The target is protein ImpC from Escherichia coli.

Target sequence: MIRIEILFDRQSTKNLKSGTLQALQNEIEQRLKPHYPEIWLRIDQGSAPSVSVTGARNDKDKERILSLLEEIWQDDSWLPAA

Starting minibinder: QDFTINLPYNMTEEELEEYIEIIEEELKNASGEAYIEYRLIYGFATFLLREKRREREAAKKKKKSQ

Computed backbone of the complex, before any changes:
């Protein structure tokens, strides 16, 4: 089971558009579930911004997950509209 | 095979811009696992920067539309 945890510090999340964290969760799930239907994903607040990826079975799965995260962060089409 | 990256908290927009420039330099020299970690740091940091800029622009628009 692949586990992905993305934390934002309180300062970073304070002024995010309502629904941004939910939209991020939805986007990651949509991109990953076709390949990893049993992913565990948590997006939440923590003391500092962090990303943790655990449970990948091999380095190729890990690379794929990281590449998809990069694509999501580079692409702002999934963000809530202003 | 597991990994975790952490970014500094409470950076201003300018501090984050400088941090990203440092990460860009680190990427030029990185290989293996370090490269993967710096790619992820870079992606997350640039996302945070764009969100800080969006917040600033939205605040400006609110002032004008009052």
């Amino acid at each position: 089971m692949i586990r992905i945890e993305i934390l934002f510090d309180r300062q970073s999340t304070k002024n995010l558009k309502s629904g941004t964290l939910q939209a991020l969760q939805n986007e990651i799930e949509q991109r990953l579930k076709p390949h990893y239907p049993e992913i565990w994903l948590r997006i939440d607040q923590g003391s500092a911004p962090s990303v943790s990826v655990t449970g990948a079975r091999n380095d190729k799965d890990k690379e794929r997950i990281l590449s998809l995260l990069e694509e999501i962060w580079q692409d702002d089409s999934w963000l809530p509209a202003a | 095979q597991d990994f975790t990256i952490n970014l500094p908290y409470n950076m201003t927009e300018e501090e984050l811009e400088e941090y990203i420039e440092i990460i860009e330099e680190e990427l030029k020299n990185a290989s293996g696992e370090a490269y993967i970690e710096y790619r992820l740091i870079y992606g997350f940091a640039t996302f945070l920067l764009r969100e800080k800029r969006r917040e600033r622009e939205a605040a400006k628009k609110k002032k004008k539309s009052q």

Every structure and binding outcome here comes from computational prediction, not measurement.

## Variant 1: D2N

May I ask whether the binder edit D2N is bad news for binding? It is predicted to be neither good nor bad, so the starting design remains the current lead. This loop residue still rests against target T54 but loses its hydrogen bond to the target's G55 backbone. New contacts from binder Q1 may compensate.

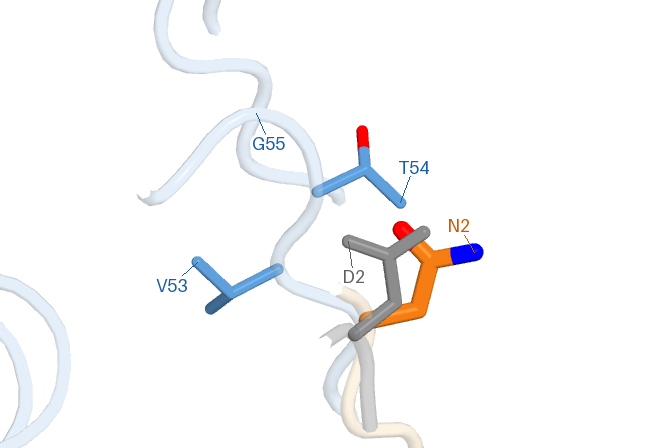
D2N beside target V53, T54 and G55, with the old side chain gray, the new one orange and target residues blue. Throughout, dashed lines are the polar contacts of just the one model drawn; the text follows the consensus of the predictions, so the two can differ.

## Variant 2: D2N and F3M

What do D2N and F3M together do to binding? They leave predicted binding about unchanged and are not kept. In the binder's strand, M3 preserves the backbone pairing and packing with target V53 but lacks phenylalanine's contacts with target K62 and L66. Binder N2 again lacks the bond to target G55.

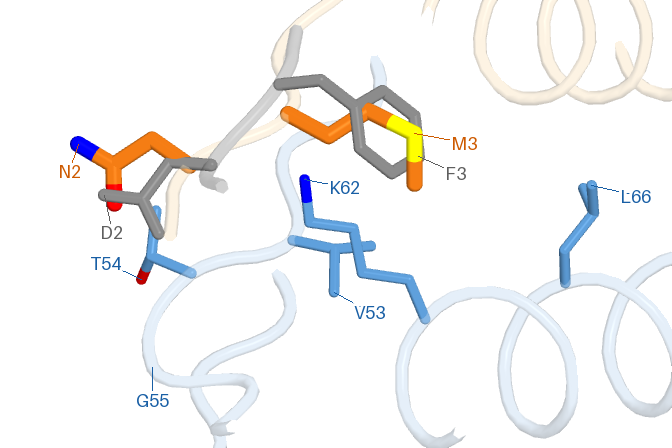
D2N and F3M near target V53, T54, G55, K62 and L66.

## Variant 3: D2W

Would D2W make a stronger or a weaker candidate? Weaker, the prediction suggests. Tryptophan leaves target T54 to lie against A56, N58, D59 and K62, while binder L40 loses its packing on target V51 and W73. Accommodating the bulky ring may disturb the hydrophobic interface elsewhere.

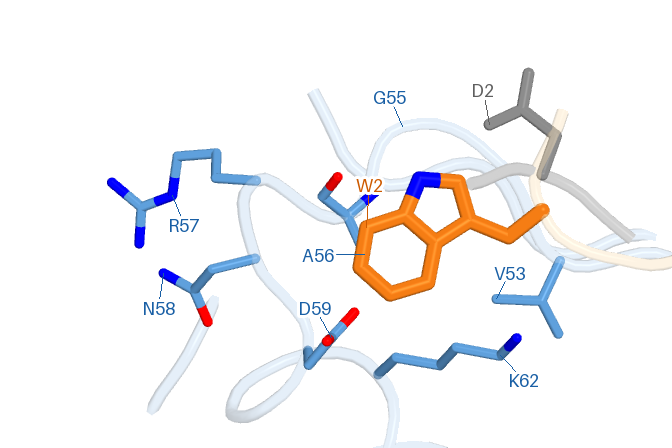
D2W with target V53, G55 through D59, and K62.

## Variant 4: Y9F

Is binding impaired by Y9F? Yes, predicted binding suffers. Without its hydroxyl, this loop ring keeps target A48 but exchanges D9 for S47 and P49. The backbone of binder N10 also loses its hydrogen bond to target D9, so tyrosine may help position the loop.

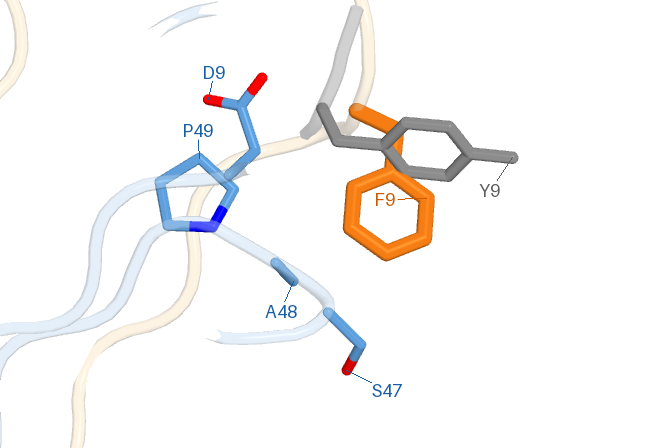
Y9F among target D9, S47, A48 and P49.

## Variant 5: L7M

Is L7M bad news for binding? Yes, according to the prediction. The loop residue retains its backbone hydrogen bond and packing with target P49, so its own contacts do not explain the decline. Nearby, binder N10 loses its bond to target D9, perhaps because flexible methionine supports the loop less well than branched leucine.

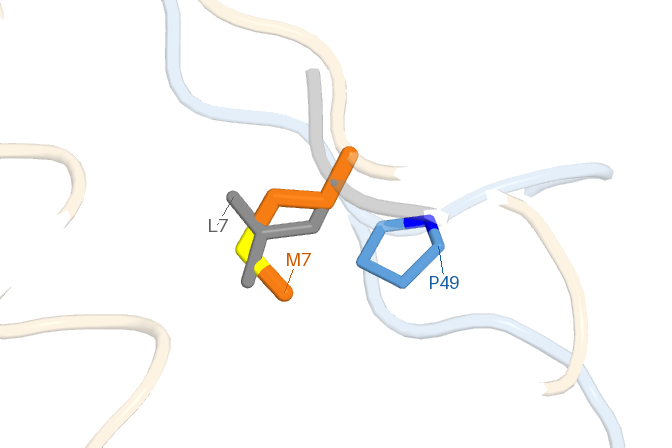
L7M next to target P49.

## Variant 6: E51L

Can you explain what E51L does to binding? It greatly enhances predicted binding, and this variant becomes the current lead. Position 51, in the binder's second helix, touches target L16 and L79 before and after. The likely gain is chemical: leucine suits these hydrophobic neighbors, whereas glutamate is costly to shield from water. Binder R50 also gains a salt bridge with target D76.

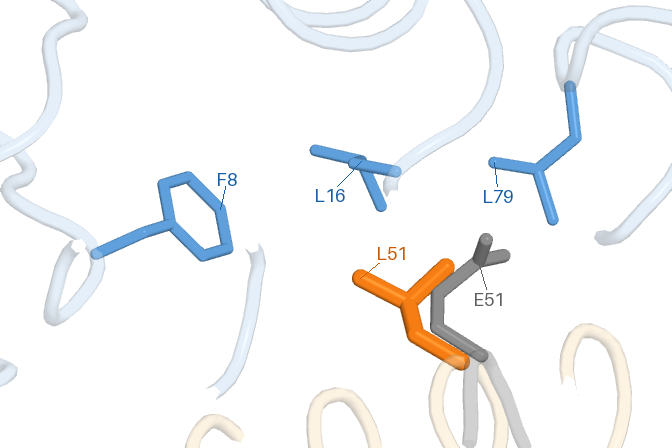
E51L with target F8, L16 and L79.

## Variant 7: D2N and I36F

Would D2N with I36F be a stronger or a weaker candidate? Neither: it is modelled as about equivalent, and the current lead stands. In the second helix, I36 only grazes target L66, while F36 lies against both E63 and L66. Binder N2 gains a hydrogen bond to the target's G55 backbone, but binder L51 loses touch with target L79.

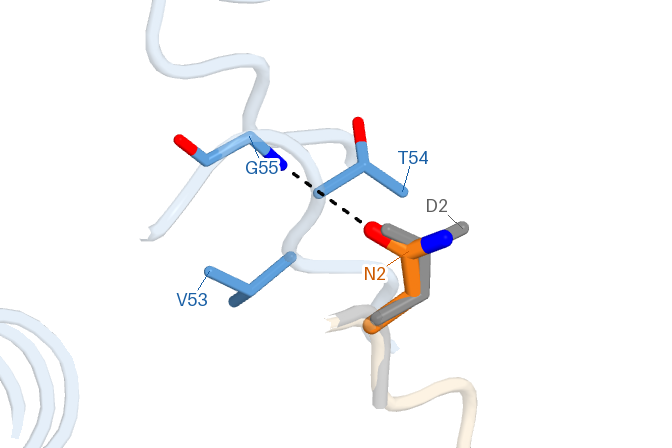
The D2N edit beside target V53, T54 and G55.

## Variant 8: I36F

Does I36F alone impair binding? Yes, it is predicted to. The larger side chain reaches target K62, E63 and L66, but binder F3, I5 and Y9 lose their packing on target V53, V51 and A48, respectively. The ring may gain local contact at the strand's expense, a cost that D2N appeared to offset.

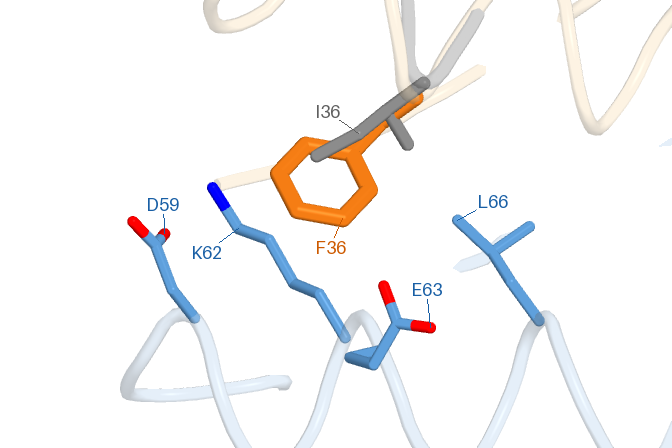
I36F near target D59, K62, E63 and L66.

## Variant 9: P8A

Might P8A be bad news for binding? Yes, predicted binding is far worse. Proline and alanine each only brush target P49, so direct contact explains little. Proline's restricted backbone may hold this binder loop in shape, which would fit the loss of the hydrogen bond from binder N10's backbone to target D9.

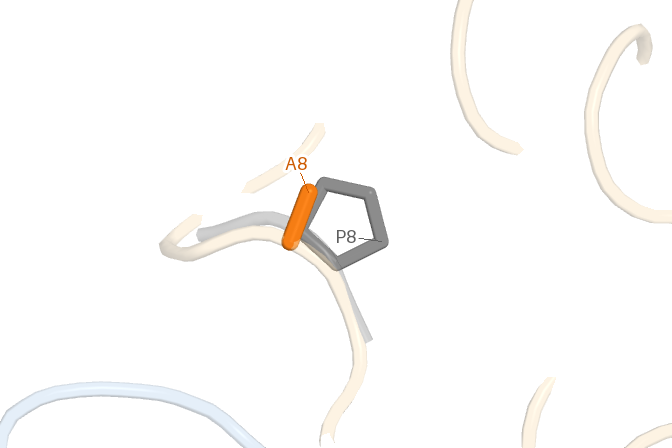
P8A, with no target residue close enough to be drawn.

## Variant 10: N6T and R50K

How do N6T and R50K affect binding? Computed binding stays about the same, and the pair is not adopted. In the strand, T6 settles against target S50, which asparagine hardly reached. In the helix, K50 keeps arginine's hydrogen bond to the target's W73 backbone and salt bridge with D76, but gives up packing on Q74 and D76.

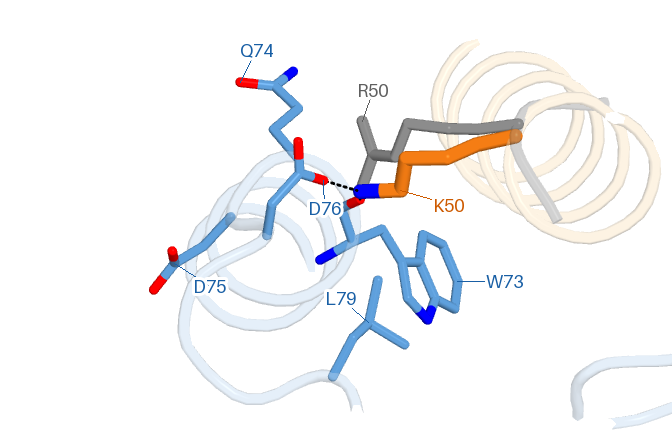
The R50K edit with target W73 through D76 and L79.

## Variant 11: R50K

Would R50K alone give a stronger or a weaker candidate? Stronger, by prediction, so it joins E51L in the current lead. Lysine again keeps the polar links to target W73 and D76 with less packing, so the contacts do not readily explain the gain. The comparison suggests that N6T cancelled the benefit earlier.

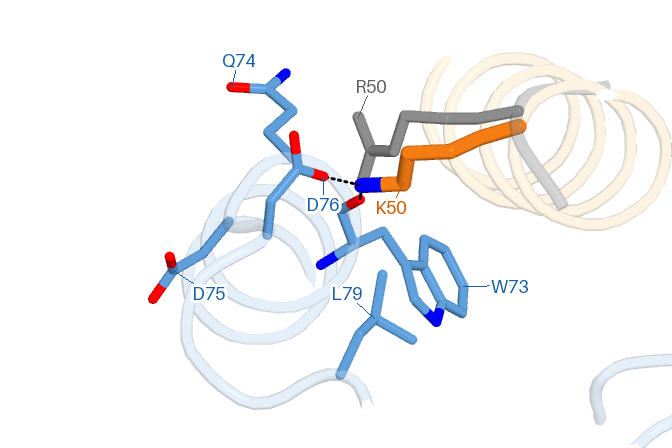
R50K beside target W73 through D76 and L79.

## Variant 12: R54T

Is binding impaired by R54T? Yes, it is expected to weaken. Arginine extends from the binder to lie against target L79 and hydrogen bond to the P80 backbone. Threonine merely skims target A82 and is probably too short to replace those interactions.

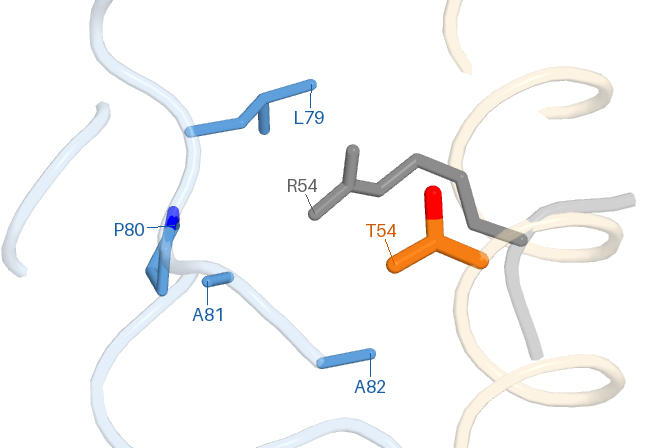
R54T near target L79, P80, A81 and A82.

## Variant 13: I5Q

May I ask whether I5Q is bad news for binding? It is, in the prediction. The strand's backbone bond to target V51 survives, but the packing there disappears, as does that of binder F3 on target V53. Polar glutamine seems a poor match for this hydrophobic spot.

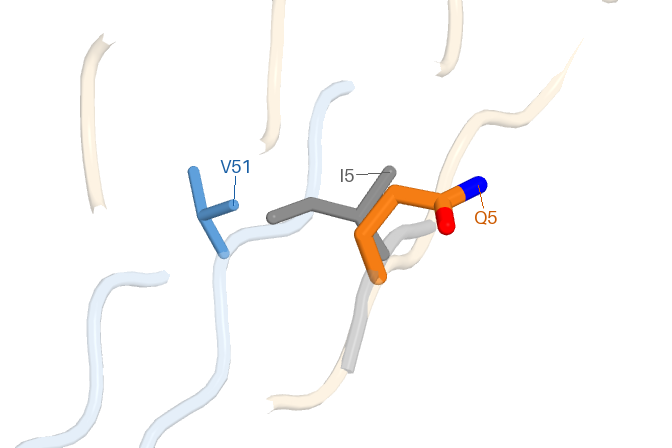
I5Q next to target V51.

## Variant 14: I5V

What does I5V do to binding? It leaves modelled binding about level and is not carried forward. Like glutamine, valine keeps the backbone bond to target V51 and loses the packing. That lost contact alone therefore cannot explain I5Q; a hydrophobic, beta-branched residue suited to a strand may matter more.

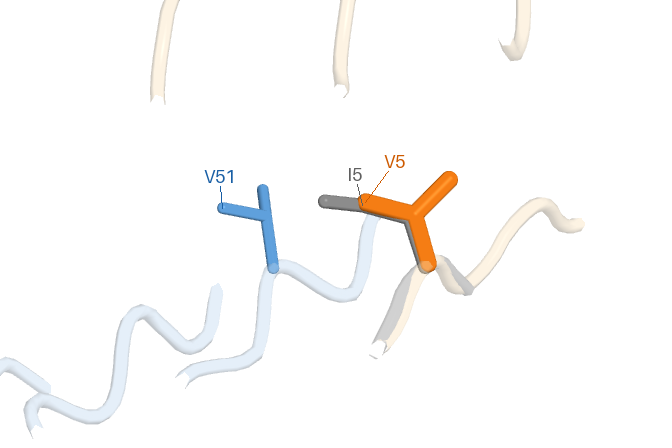
I5V next to target V51.

## Variant 15: D2N and F3M

Would D2N and F3M make the current lead stronger or weaker? Stronger, the prediction says, and both edits are kept. Binder N2 stays against target T54 without the G55 bond, while binder M3 now preserves phenylalanine's contacts with target V53 and K62. No new contact explains the gain, and neither edit can take sole credit. The pair was neutral before E51L and R50K, so its effect appears to depend on context.

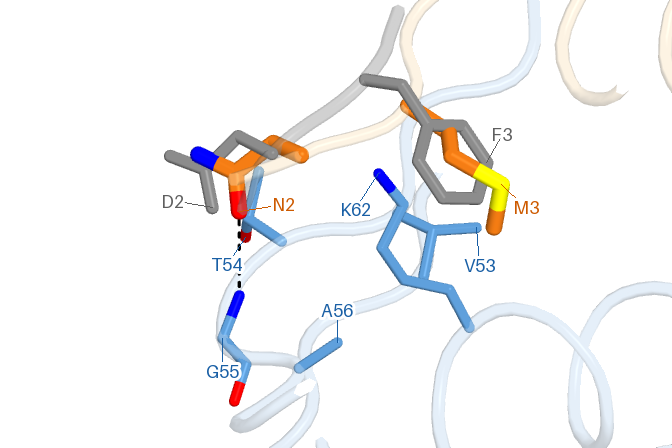
D2N and F3M with target V53 through A56 and K62.

## Variant 16: E33D and G43A

Is binding impaired by E33D with G43A? No, predicted binding is preserved, and the current lead stays. In the second helix, D33 forms a salt bridge with target K62, where glutamate had no lasting partner. Binder A43 sets a methyl group against target E70 and W73, whereas glycine scarcely met W73. Added contacts need not improve a design.

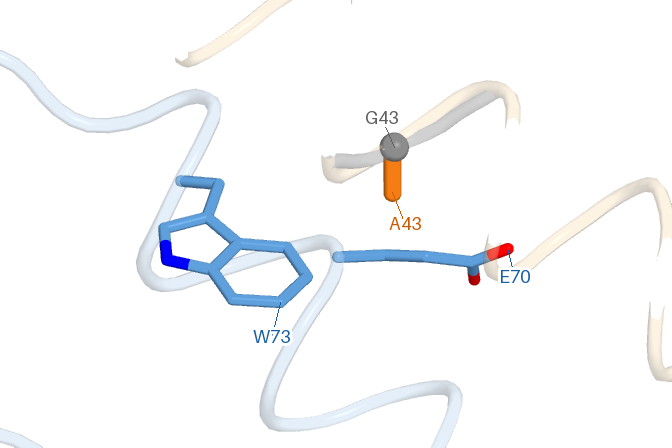
The G43A edit beside target E70 and W73.

## Variant 17: E55G

Is E55G bad news for binding? It is computed to be neither good nor bad, and is not retained. Removing this helix side chain leaves only glancing contact with target N15 and L16, suggesting that glutamate's packing on N15 contributes little.

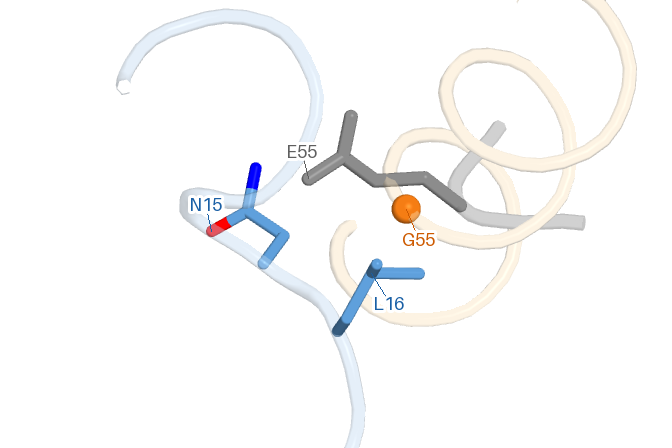
E55G near target N15 and L16.

## Variant 18: N2D

Can you explain what N2D does to binding? It leaves predicted binding essentially unchanged, so N2 stays. Either residue rests against target T54. Since restoring aspartate costs little, F3M probably supplied most of the gain in variant 15.

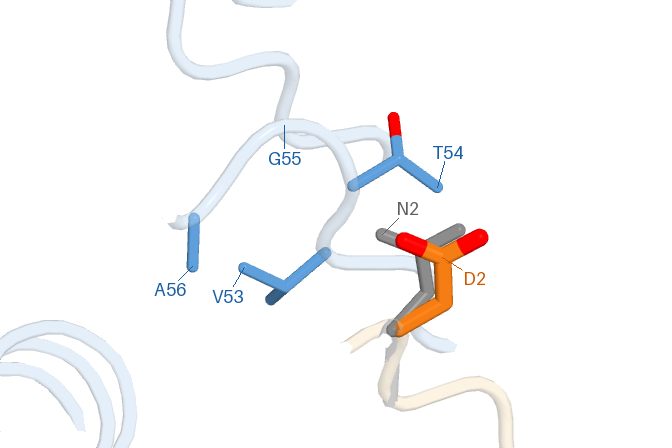
N2D with target V53, T54, G55 and A56.

## What the predictions favor

The best design overall is variant 15, which carries D2N, F3M, R50K and E51L and is predicted to bind far better than the start.

Final sequence: QNMTINLPYNMTEEELEEYIEIIEEELKNASGEAYIEYRLIYGFATFLLKLKRREREAAKKKKKSQ

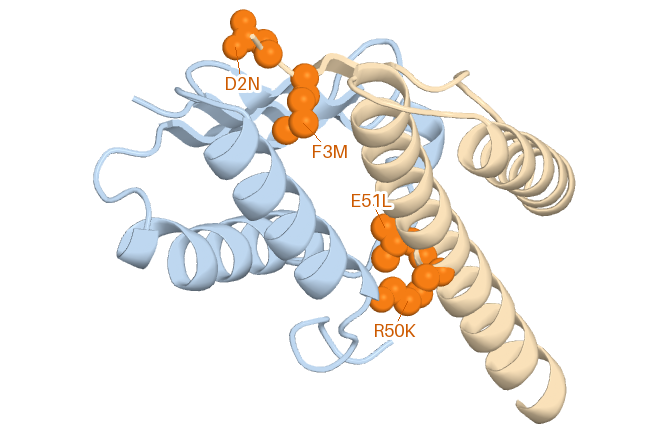
The final complex, with the target pale blue, the binder pale orange and side chains that differ from the start as orange spheres.

The predictions favor a binder whose backbone at positions 3, 5 and 7 pairs with target V53, V51 and P49. Methionine suits position 3 in the final context, isoleucine or valine suits 5, and aspartate or asparagine suits 2. The adjoining binder loop does best with L7, P8 and Y9 intact.

Along the binder's helix, L40, F44, F47 and L48 cover a hydrophobic surface including target F8, P49, V51 and W73, though no variant tests them. The clearest predicted gain comes from leucine in place of glutamate at binder position 51, beside target L16. Long, positively charged side chains are favored nearby: lysine at 50 for target D76 and the W73 backbone, and arginine at 54 for target L79 and the P80 backbone.

The predictions disfavor tryptophan at binder position 2, glutamine at 5, methionine at 7, phenylalanine at 9 or on its own at 36, threonine at 54 and, above all, alanine in place of P8.